Refining a minibinder against a putative phosphatidylethanolamine-binding protein

A tryptophan stood out at this site as the only contacted residue on a strand, with loops supplying all the rest. It belonged to the target, a putative phosphatidylethanolamine-binding family protein from Pseudomonadota. All structures and binding outcomes here were predicted by computer, not measured.

Target sequence: MMARVLSAVLFCSMFFSQNVLASRFSLHSADMATNKIMNIKQVFNRFGCHGGNLSPQLSWSYEPVGTKSFAITVYDPDAPTISGWWHWLLVDIPPSVHNVDTGASSLGKLPKGSFEIRNDYGLKNFGGPCPPSGEKRHRYIFTVWALKVSKLPIKKDSTAAMAGFSLVSNSIGKAELVPFYRR

Starting binder: QLSPEEKLFRAFMLLHRALRRELRGRGSPRRTRAAVRAFRRALRDARAEDDDPELNDFYAERLAFAERILDQ

The predicted pose of the binder on its target:
Amino acid sequence: MMARVLSAVLFCSMFFSQNVLASRFSLHSADMATNKIMNIKQVFNRFGCHGGNLSPQLSWSYEPVGTKSFAITVYDPDAPTISGWWHWLLVDIPPSVHNVDTGASSLGKLPKGSFEIRNDYGLKNFGGPCPPSGEKRHRYIFTVWALKVSKLPIKKDSTAAMAGFSLVSNSIGKAELVPFYRR
Amino acid sequence: QLSPEEKLFRAFMLLHRALRRELRGRGSPRRTRAAVRAFRRALRDARAEDDDPELNDFYAERLAFAERILDQ
């Protein structure tokens, strides 16, 4: 009876420890926060919007064991479109990298070996918010993906949807920040 | 006064909205055809103002796809 109780306790402790580590994967930004309105510096600079179009600073930590690369995406599920709006897709971030600086996209400071997929604006960069005037505020889901592969099996000319499918298929964890914007 | 680029983006968003309404059973082919025509005009006008072939090709592919859907 005592040996069976000790075995159950040890098994639960090991299982609990693994779950705690997985649940701690977190994403932070100096430029934005969940449930806060995005700054004009991040707002798009074309198509009738007049923001700075600067990609935000992002940092992350506590990724799952076995992570071989990261990706960053920005997705608006509230866009009045068939399948939302992909604002940014940055893939093949080396596992040694845990930060991107403000403006990394437009200032050419992306992690070595990483590349951007064309967003739904048709551009290979960070494309900030530009929701229609007078609508309810939109969610902009910033996600860091922890991936079980060192390189995603996609091409530089892959669609945002194909890249998104590949991310889901190869993900072992993700962390999110969800600011808002309206105009 | 809206720029040709802003008109292009607005027409593209309106086309997306029309297609989404049809998928939900709340739209009309007439409204969708009107949105495609407006998008075609906006693309023509934007191309006349700007020679960005990569971006023009991106939107031209979207127009061609929308026209194929309406022909079915």
């Amino acid at each position: 009876m005592m040996a069976r109780v000790l075995s159950a306790v040890l098994f639960c402790s090991m299982f609990f420890s693994q779950n705690v580590l997985a649940s701690r994967f977190s994403l932070h930004s100096a430029d934005m926060a969940t449930n806060k309105i995005m700054n004009i510096k991040q707002v798009f600079n074309r198509f009738g919007c007049h923001g700075g179009n600067l990609s935000p600073q992002l940092s992350w930590s506590y990724e799952p064991v076995g992570t071989k690369s990261f990706a960053i995406t920005v997705y608006d599920p509230d866009a009045p479109t068939i399948s939302g709006w992909w604002h940014w897709l940055l893939v093949d971030i080396p596992p040694s990298v845990h930060n991107v600086d403000t403006g990394a996209s437009s200032l050419g400071k992306l992690p070595k070996g990483s590349f951007e997929i064309r967003n739904d604006y048709g551009l290979k960069n960070f494309g900030g918010p530009c929701p229609p005037s007078g609508e309810k505020r939109h969610r902009y889901i910033f996600t860091v993906w922890a991936l079980k592969v060192s390189k995603l099996p996609i091409k530089k000319d892959s669609t945002a949807a194909m890249a998104g499918f590949s991310l889901v298929s190869n993900s072992i964890g993700k962390a999110e920040l969800v600011p808002f914007y309206r105009r | 006064q809206l720029s040709p680029e802003e008109k292009l983006f607005r027409a593209f968003m309106l086309l997306h909205r029309a297609l989404r309404r049809e998928l939900r059973g709340r739209g009309s082919p007439r409204r969708t055809r009107a949105a495609v025509r407006a998008f075609r005009r906006a693309l023509r006008d934007a191309r006349a103002e700007d020679d960005d072939p990569e971006l023009n090709d991106f939107y031209a592919e979207r127009l061609a796809f929308a026209e194929r859907i309406l022909d079915q």

The 72-residue binder laid its first helix across the target's Trp85, Phe47 and the loop from Ala79 to Ile82. Its third helix faced the loop from Arg118 to Leu123. Each step made one replacement in the binder, always beginning from the best design so far.

The first step was Glu5→Met. On helix 1, Glu5 formed a salt bridge with the target's Arg46, packed against Phe47 and hydrogen-bonded to its backbone. Predicted affinity fell sharply, and the variant could not be placed reliably. Methionine is uncharged and a poor hydrogen-bond partner, which probably explained the loss.

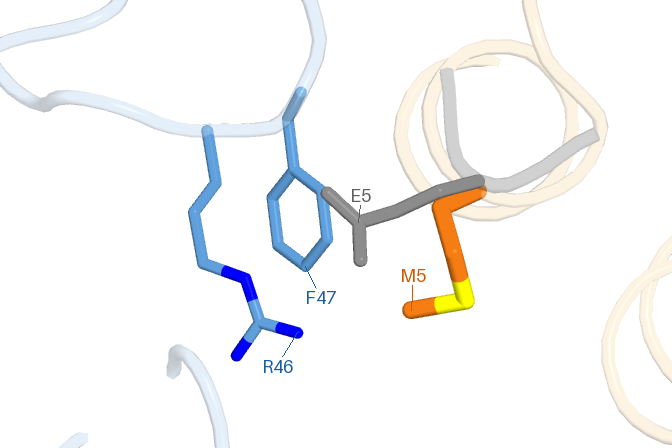
Glu5→Met beside the target's Arg46 and Phe47, with the old side chain gray, the new one orange and target residues blue. Only one of the repeated predictions is pictured each time, with dashes for its possible hydrogen bonds; the discussion ignores those that don't recur across predictions.

Next came Leu19→Trp, where the leucine on helix 1 rested against the target's Ile82. Against the starting design, this variant lost on predicted affinity. Its binding arrangement was uncertain, and the large indole ring may have been too bulky here.

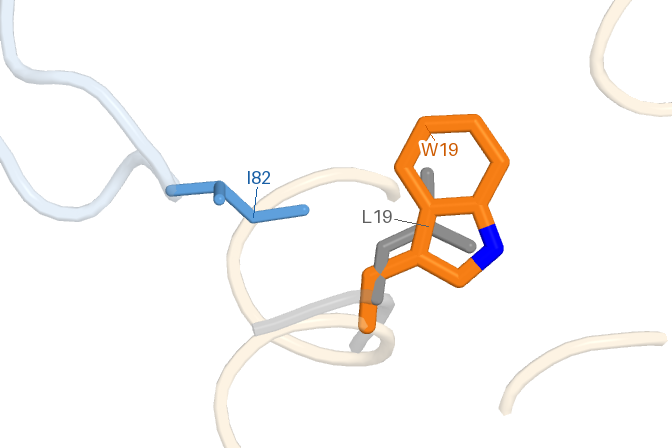
Leu19→Trp beside the target's Ile82.

Glu5→Phe put an aromatic ring in place of the glutamate that held the target's Arg46 and Phe47. The interface was predicted to bind worse, with no dependable pose. Like methionine, phenylalanine offered a greasy surface where charge and hydrogen bonding appeared to matter more.

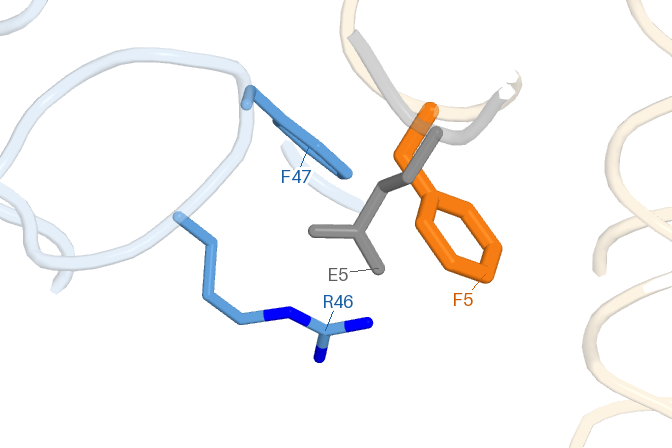
Glu5→Phe, overlaid on the earlier pose, with the target's Arg46 and Phe47.

His16→Glu changed a helix 1 residue that packed against the target's Thr81. The prediction placed it far above the best design so far, and it was carried forward. Glu16 kept that contact, added packing against Ile82 and hydrogen-bonded to the Ile82 backbone. A carboxylate is well suited to an exposed backbone NH, so it probably pinned this loop.

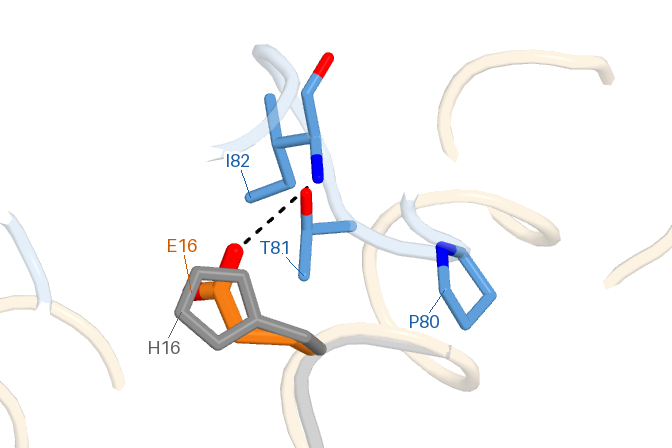
His16→Glu with the target's Pro80, Thr81 and Ile82.

On helix 3, Tyr59→Trp replaced a residue that hydrogen-bonded to the backbone of the target's Tyr121. With the Glu16 design as reference, predicted binding came out better, and the tryptophan was kept. Trp59 packed against Phe47, although the Tyr121 bond was absent from this model. Elsewhere, the binder's Phe9 reached the target's Cys130, and Asp50 took over from Asp52 in pairing with the target's Arg46. The larger ring may have seated the neighbouring residues better.

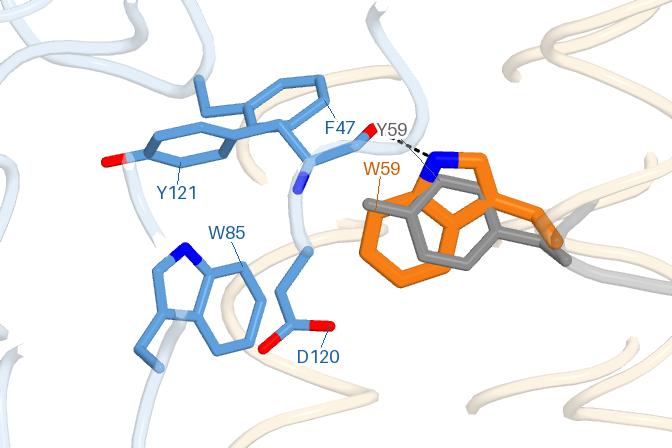
Tyr59→Trp among the target's Phe47, Trp85, Asp120 and Tyr121.

Leu55→Ile reshaped a helix 3 side chain lying against the target's Gly122 and Leu123. Predicted affinity stayed about flat, so leucine remained. Ile55 touched only Leu123, and the binder's Asp50 lost its salt bridge, suggesting that neither vanished contact was decisive alone.

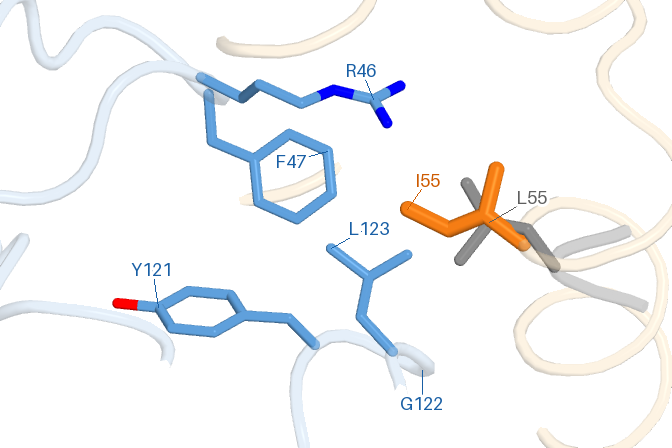
Leu55→Ile with the target's Arg46, Phe47, Tyr121, Gly122 and Leu123.

Leu19→His revisited a leucine that by now only grazed the target's Ile82. Against the best design so far, the variant won on predicted affinity and took its place. His19 packed against Ile82. Its compact ring plausibly fitted where tryptophan had been too large, though tryptophan had been tried in an earlier design.

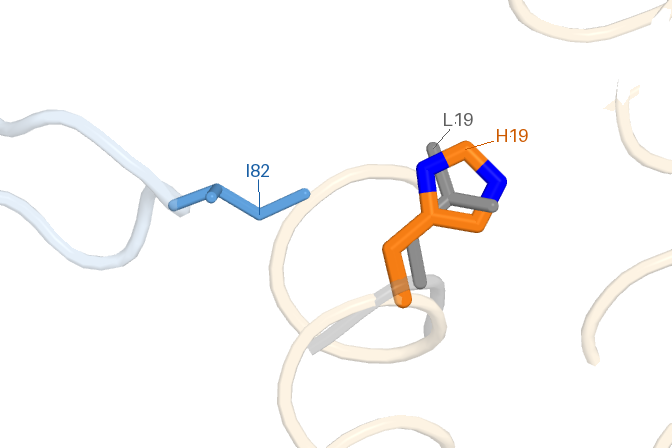
Leu19→His beside the target's Ile82.

The next replacement was Trp59→Ile. In the current model, Trp59 packed against the target's Phe47 and Tyr121 and hydrogen-bonded to the Tyr121 backbone. The variant was predicted to bind far worse and found no convincing placement. Isoleucine has neither a broad ring nor a hydrogen-bond donor, and either absence could have mattered.

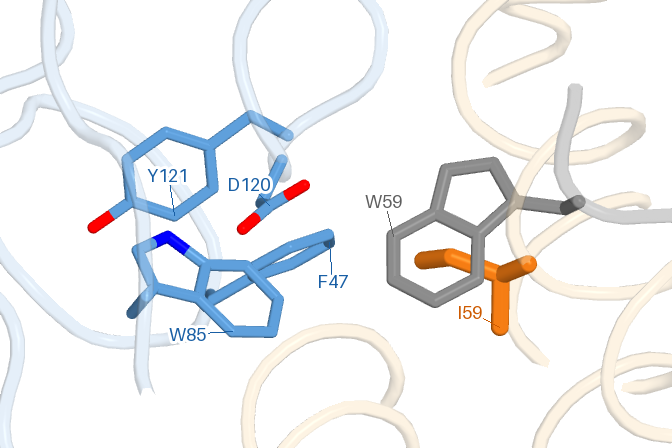
Trp59→Ile among the target's Phe47, Trp85, Asp120 and Tyr121.

Phe58→Leu altered a helix 3 ring spread over the target's Arg118, Asp120, Tyr121 and Gly122. Modelled affinity put it below the best design so far. Leu58 no longer reached Tyr121, and the binder's Glu54 lost its salt bridge to Arg118. A flat ring seemed to cover this loop better than a smaller, branched side chain.

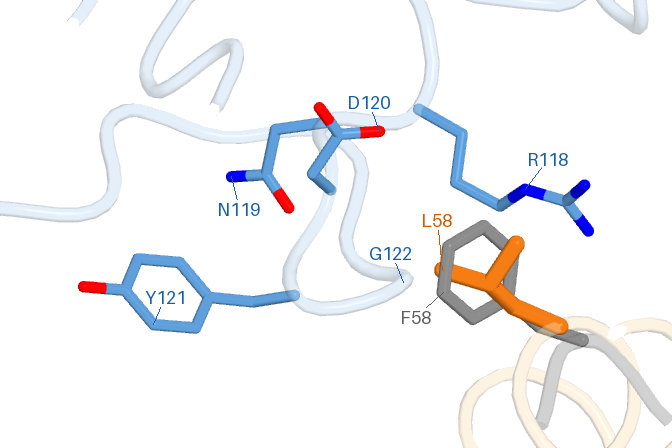
Phe58→Leu along the target's Arg118 to Gly122.

Phe9→Tyr added a hydroxyl to the helix 1 ring nestled among the target's Phe47, Trp85, Tyr121 and Cys130. The computed comparison showed roughly equivalent binding, and phenylalanine stayed. Tyr9 kept that packing and hydrogen-bonded to the Cys130 backbone. Losses elsewhere, including the binder's Trp59 hydrogen bond and Asp50 salt bridge, may have cancelled the benefit.

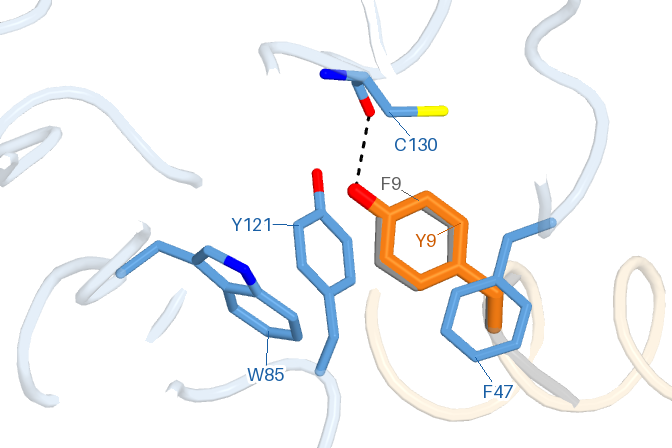
Phe9→Tyr among the target's Phe47, Trp85, Tyr121 and Cys130.

Arg20→Lys changed a helix 1 residue that lay along the target's Pro80, Thr81 and Ile82. Predicted affinity barely moved, and arginine was retained. Lys20 gave up Pro80 but still met the others, so either long, basic side chain apparently served.

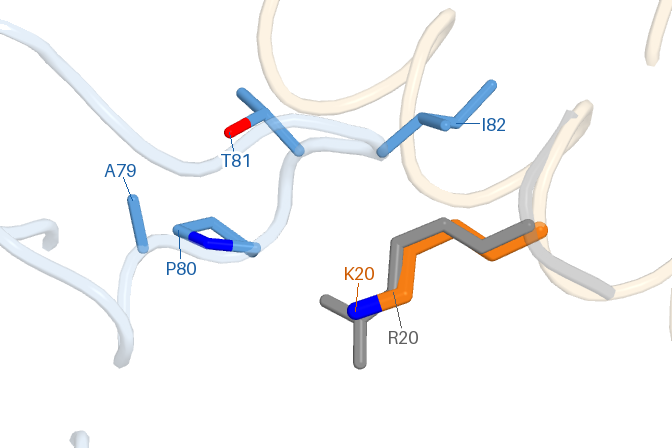
Arg20→Lys along the target's Ala79 to Ile82.

Glu54→Arg reversed the charge of the helix 3 residue paired with the target's Arg118. Against the best design so far, it lost heavily on predicted affinity. No reliable pose emerged, plausibly because an attraction had become a repulsion between arginines.

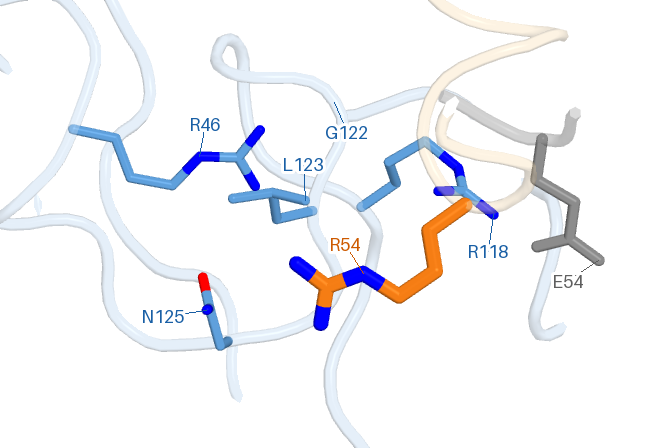
Glu54→Arg, overlaid on the earlier pose, with the target's Arg46, Arg118, Gly122, Leu123 and Asn125.

Glu16→Lys swapped the charge on the residue that packed against the target's Thr81 and Ile82 and bonded to the Ile82 backbone. The interface was expected to bind far worse, and its geometry was uncertain. Lysine cannot accept a hydrogen bond, which fitted the idea that this loop favored a strong acceptor.

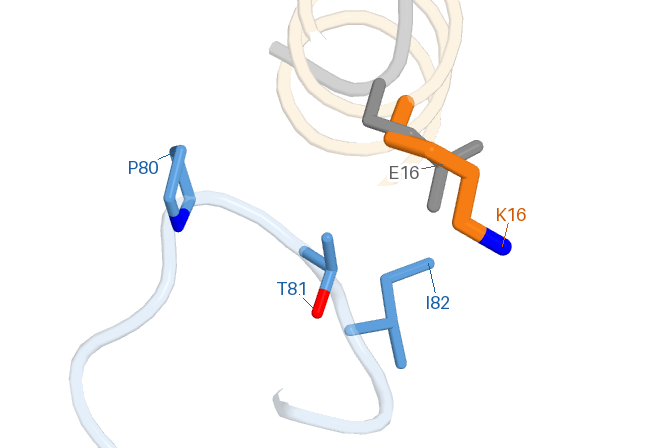
Glu16→Lys with the target's Pro80, Thr81 and Ile82.

Arg62→His replaced a helix 3 arginine that formed a salt bridge with the target's Asp120 and hydrogen-bonded to its backbone. The prediction placed it far below the best design so far. His62 made no lasting contact, and the binder's Glu54, Leu55 and Trp59 also lost interactions with that loop. Shorter and mostly neutral, histidine probably could not anchor the helix there.

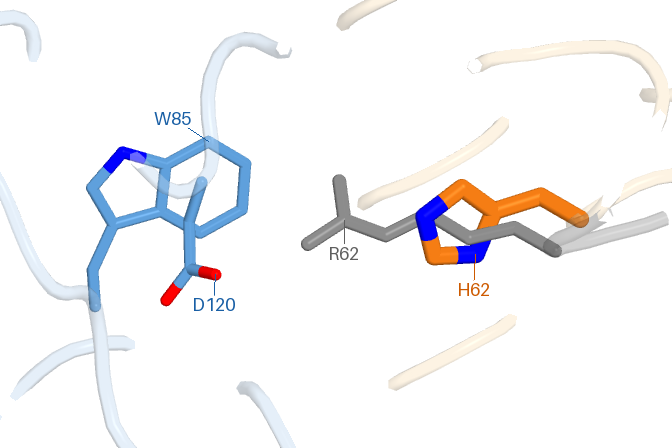
Arg62→His with the target's Trp85 and Asp120.

Phe9→Leu removed the ring that touched the target's Phe47, Trp85, Tyr121 and Cys130. Relative to the best design so far, computed binding was far worse. Leu9 reached only Phe47 and Trp85, while the binder's Glu5 and Trp59 lost their hydrogen bonds to the target backbone. Since tyrosine had been tolerated, the pocket seemed to need an aromatic ring to fill it.

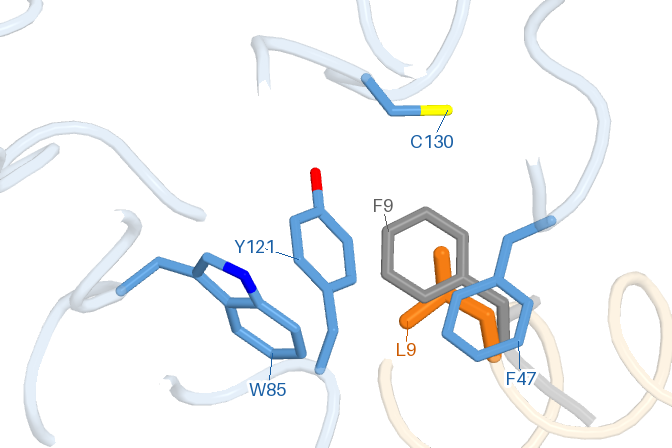
Phe9→Leu among the target's Phe47, Trp85, Tyr121 and Cys130.

Trp59→Phe put a smaller ring in place of the indole that met the target's Phe47 and bonded to the Tyr121 backbone. Predicted affinity dropped steeply. Phe59 touched only Phe47, and although some contacts formed elsewhere, the binder's Glu16 lost its bond to the target's Ile82. Aromatic character alone appeared insufficient: tyrosine and tryptophan can donate a hydrogen bond, whereas phenylalanine and isoleucine cannot.

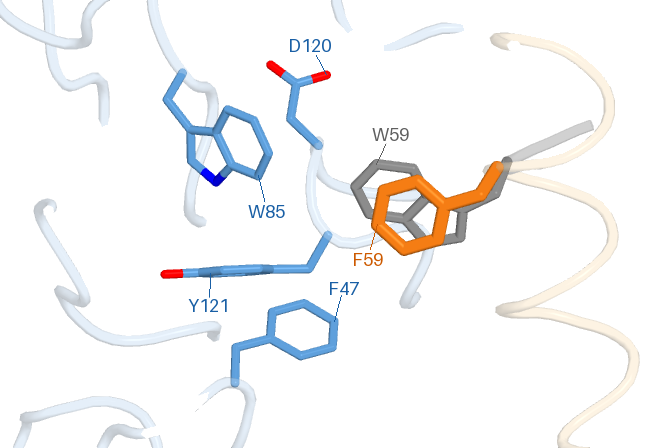
Trp59→Phe among the target's Phe47, Trp85, Asp120 and Tyr121.

Glu54→Met put a neutral side chain at the salt bridge with the target's Arg118. The variant trailed the best design so far by a wide margin in predicted affinity. Met54 had no persistent partner, and new backbone bonds from the binder's Arg17 and Arg20 did not compensate. Even without repulsion, losing the acid seemed costly.

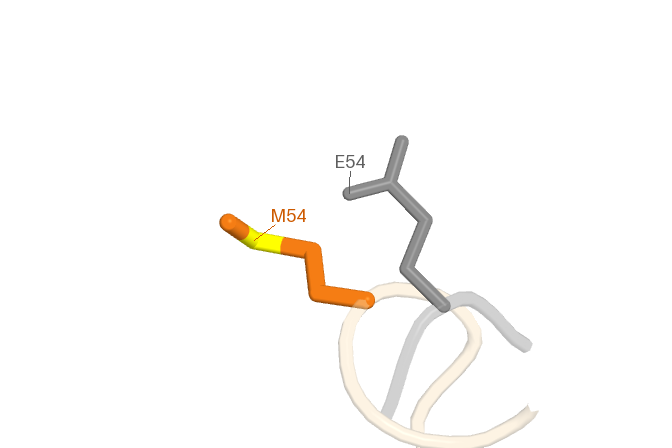
Glu54→Met, with the old binder overlaid on the new pose and no target residue near enough to draw.

Glu5→Met was then tried in the updated design, where Glu5 still paired with the target's Arg46 and bonded to the Phe47 backbone. It was predicted to bind far worse, again without a trustworthy pose. The gains made elsewhere had apparently not made this glutamate dispensable.

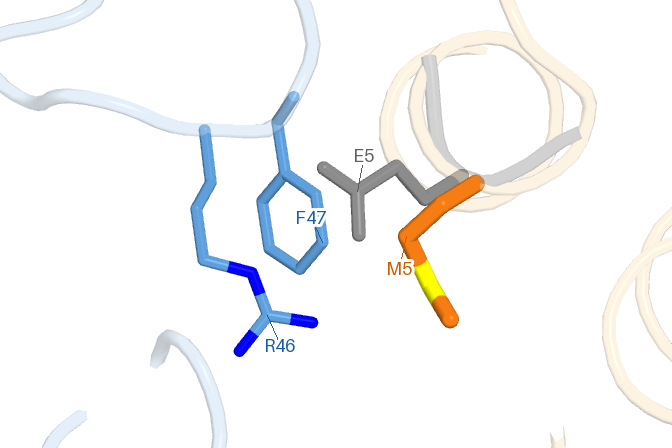
Glu5→Met in the updated design, overlaid on the earlier pose, with the target's Arg46 and Phe47.

The best design overall was His16→Glu + Leu19→His + Tyr59→Trp. It was predicted to bind far better than the start, through a confidently modelled interface.

Final binder: QLSPEEKLFRAFMLLERAHRRELRGRGSPRRTRAAVRAFRRALRDARAEDDDPELNDFWAERLAFAERILDQ

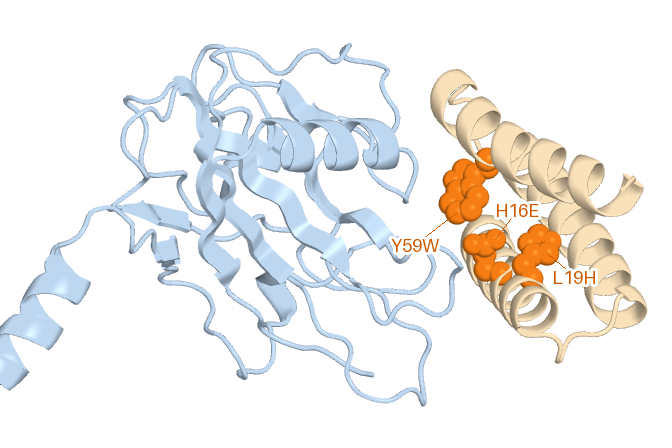
The final complex, with the target pale blue, the binder pale orange and the replaced side chains as orange spheres.

For this target, the predictions favored an aromatic core flanked by matched charges. The core was the binder's Phe9 (or tyrosine), set among the target's Phe47, Trp85 and Tyr121, together with Phe58 and Trp59 against the Tyr121 loop. Position 59 did best with a large ring able to donate a hydrogen bond. Around the core, the binder's Glu5, Glu54 and Arg62 complemented the target's Arg46, Arg118 and Asp120, respectively. The target's Ile82 favored glutamate at binder position 16 for its backbone and a compact histidine at 19 for packing, while positions 20 and 55 tolerated conservative replacements. The predictions argued against shrinking the core rings, placing tryptophan at 19 or lysine at 16, and neutralizing or reversing those paired charges.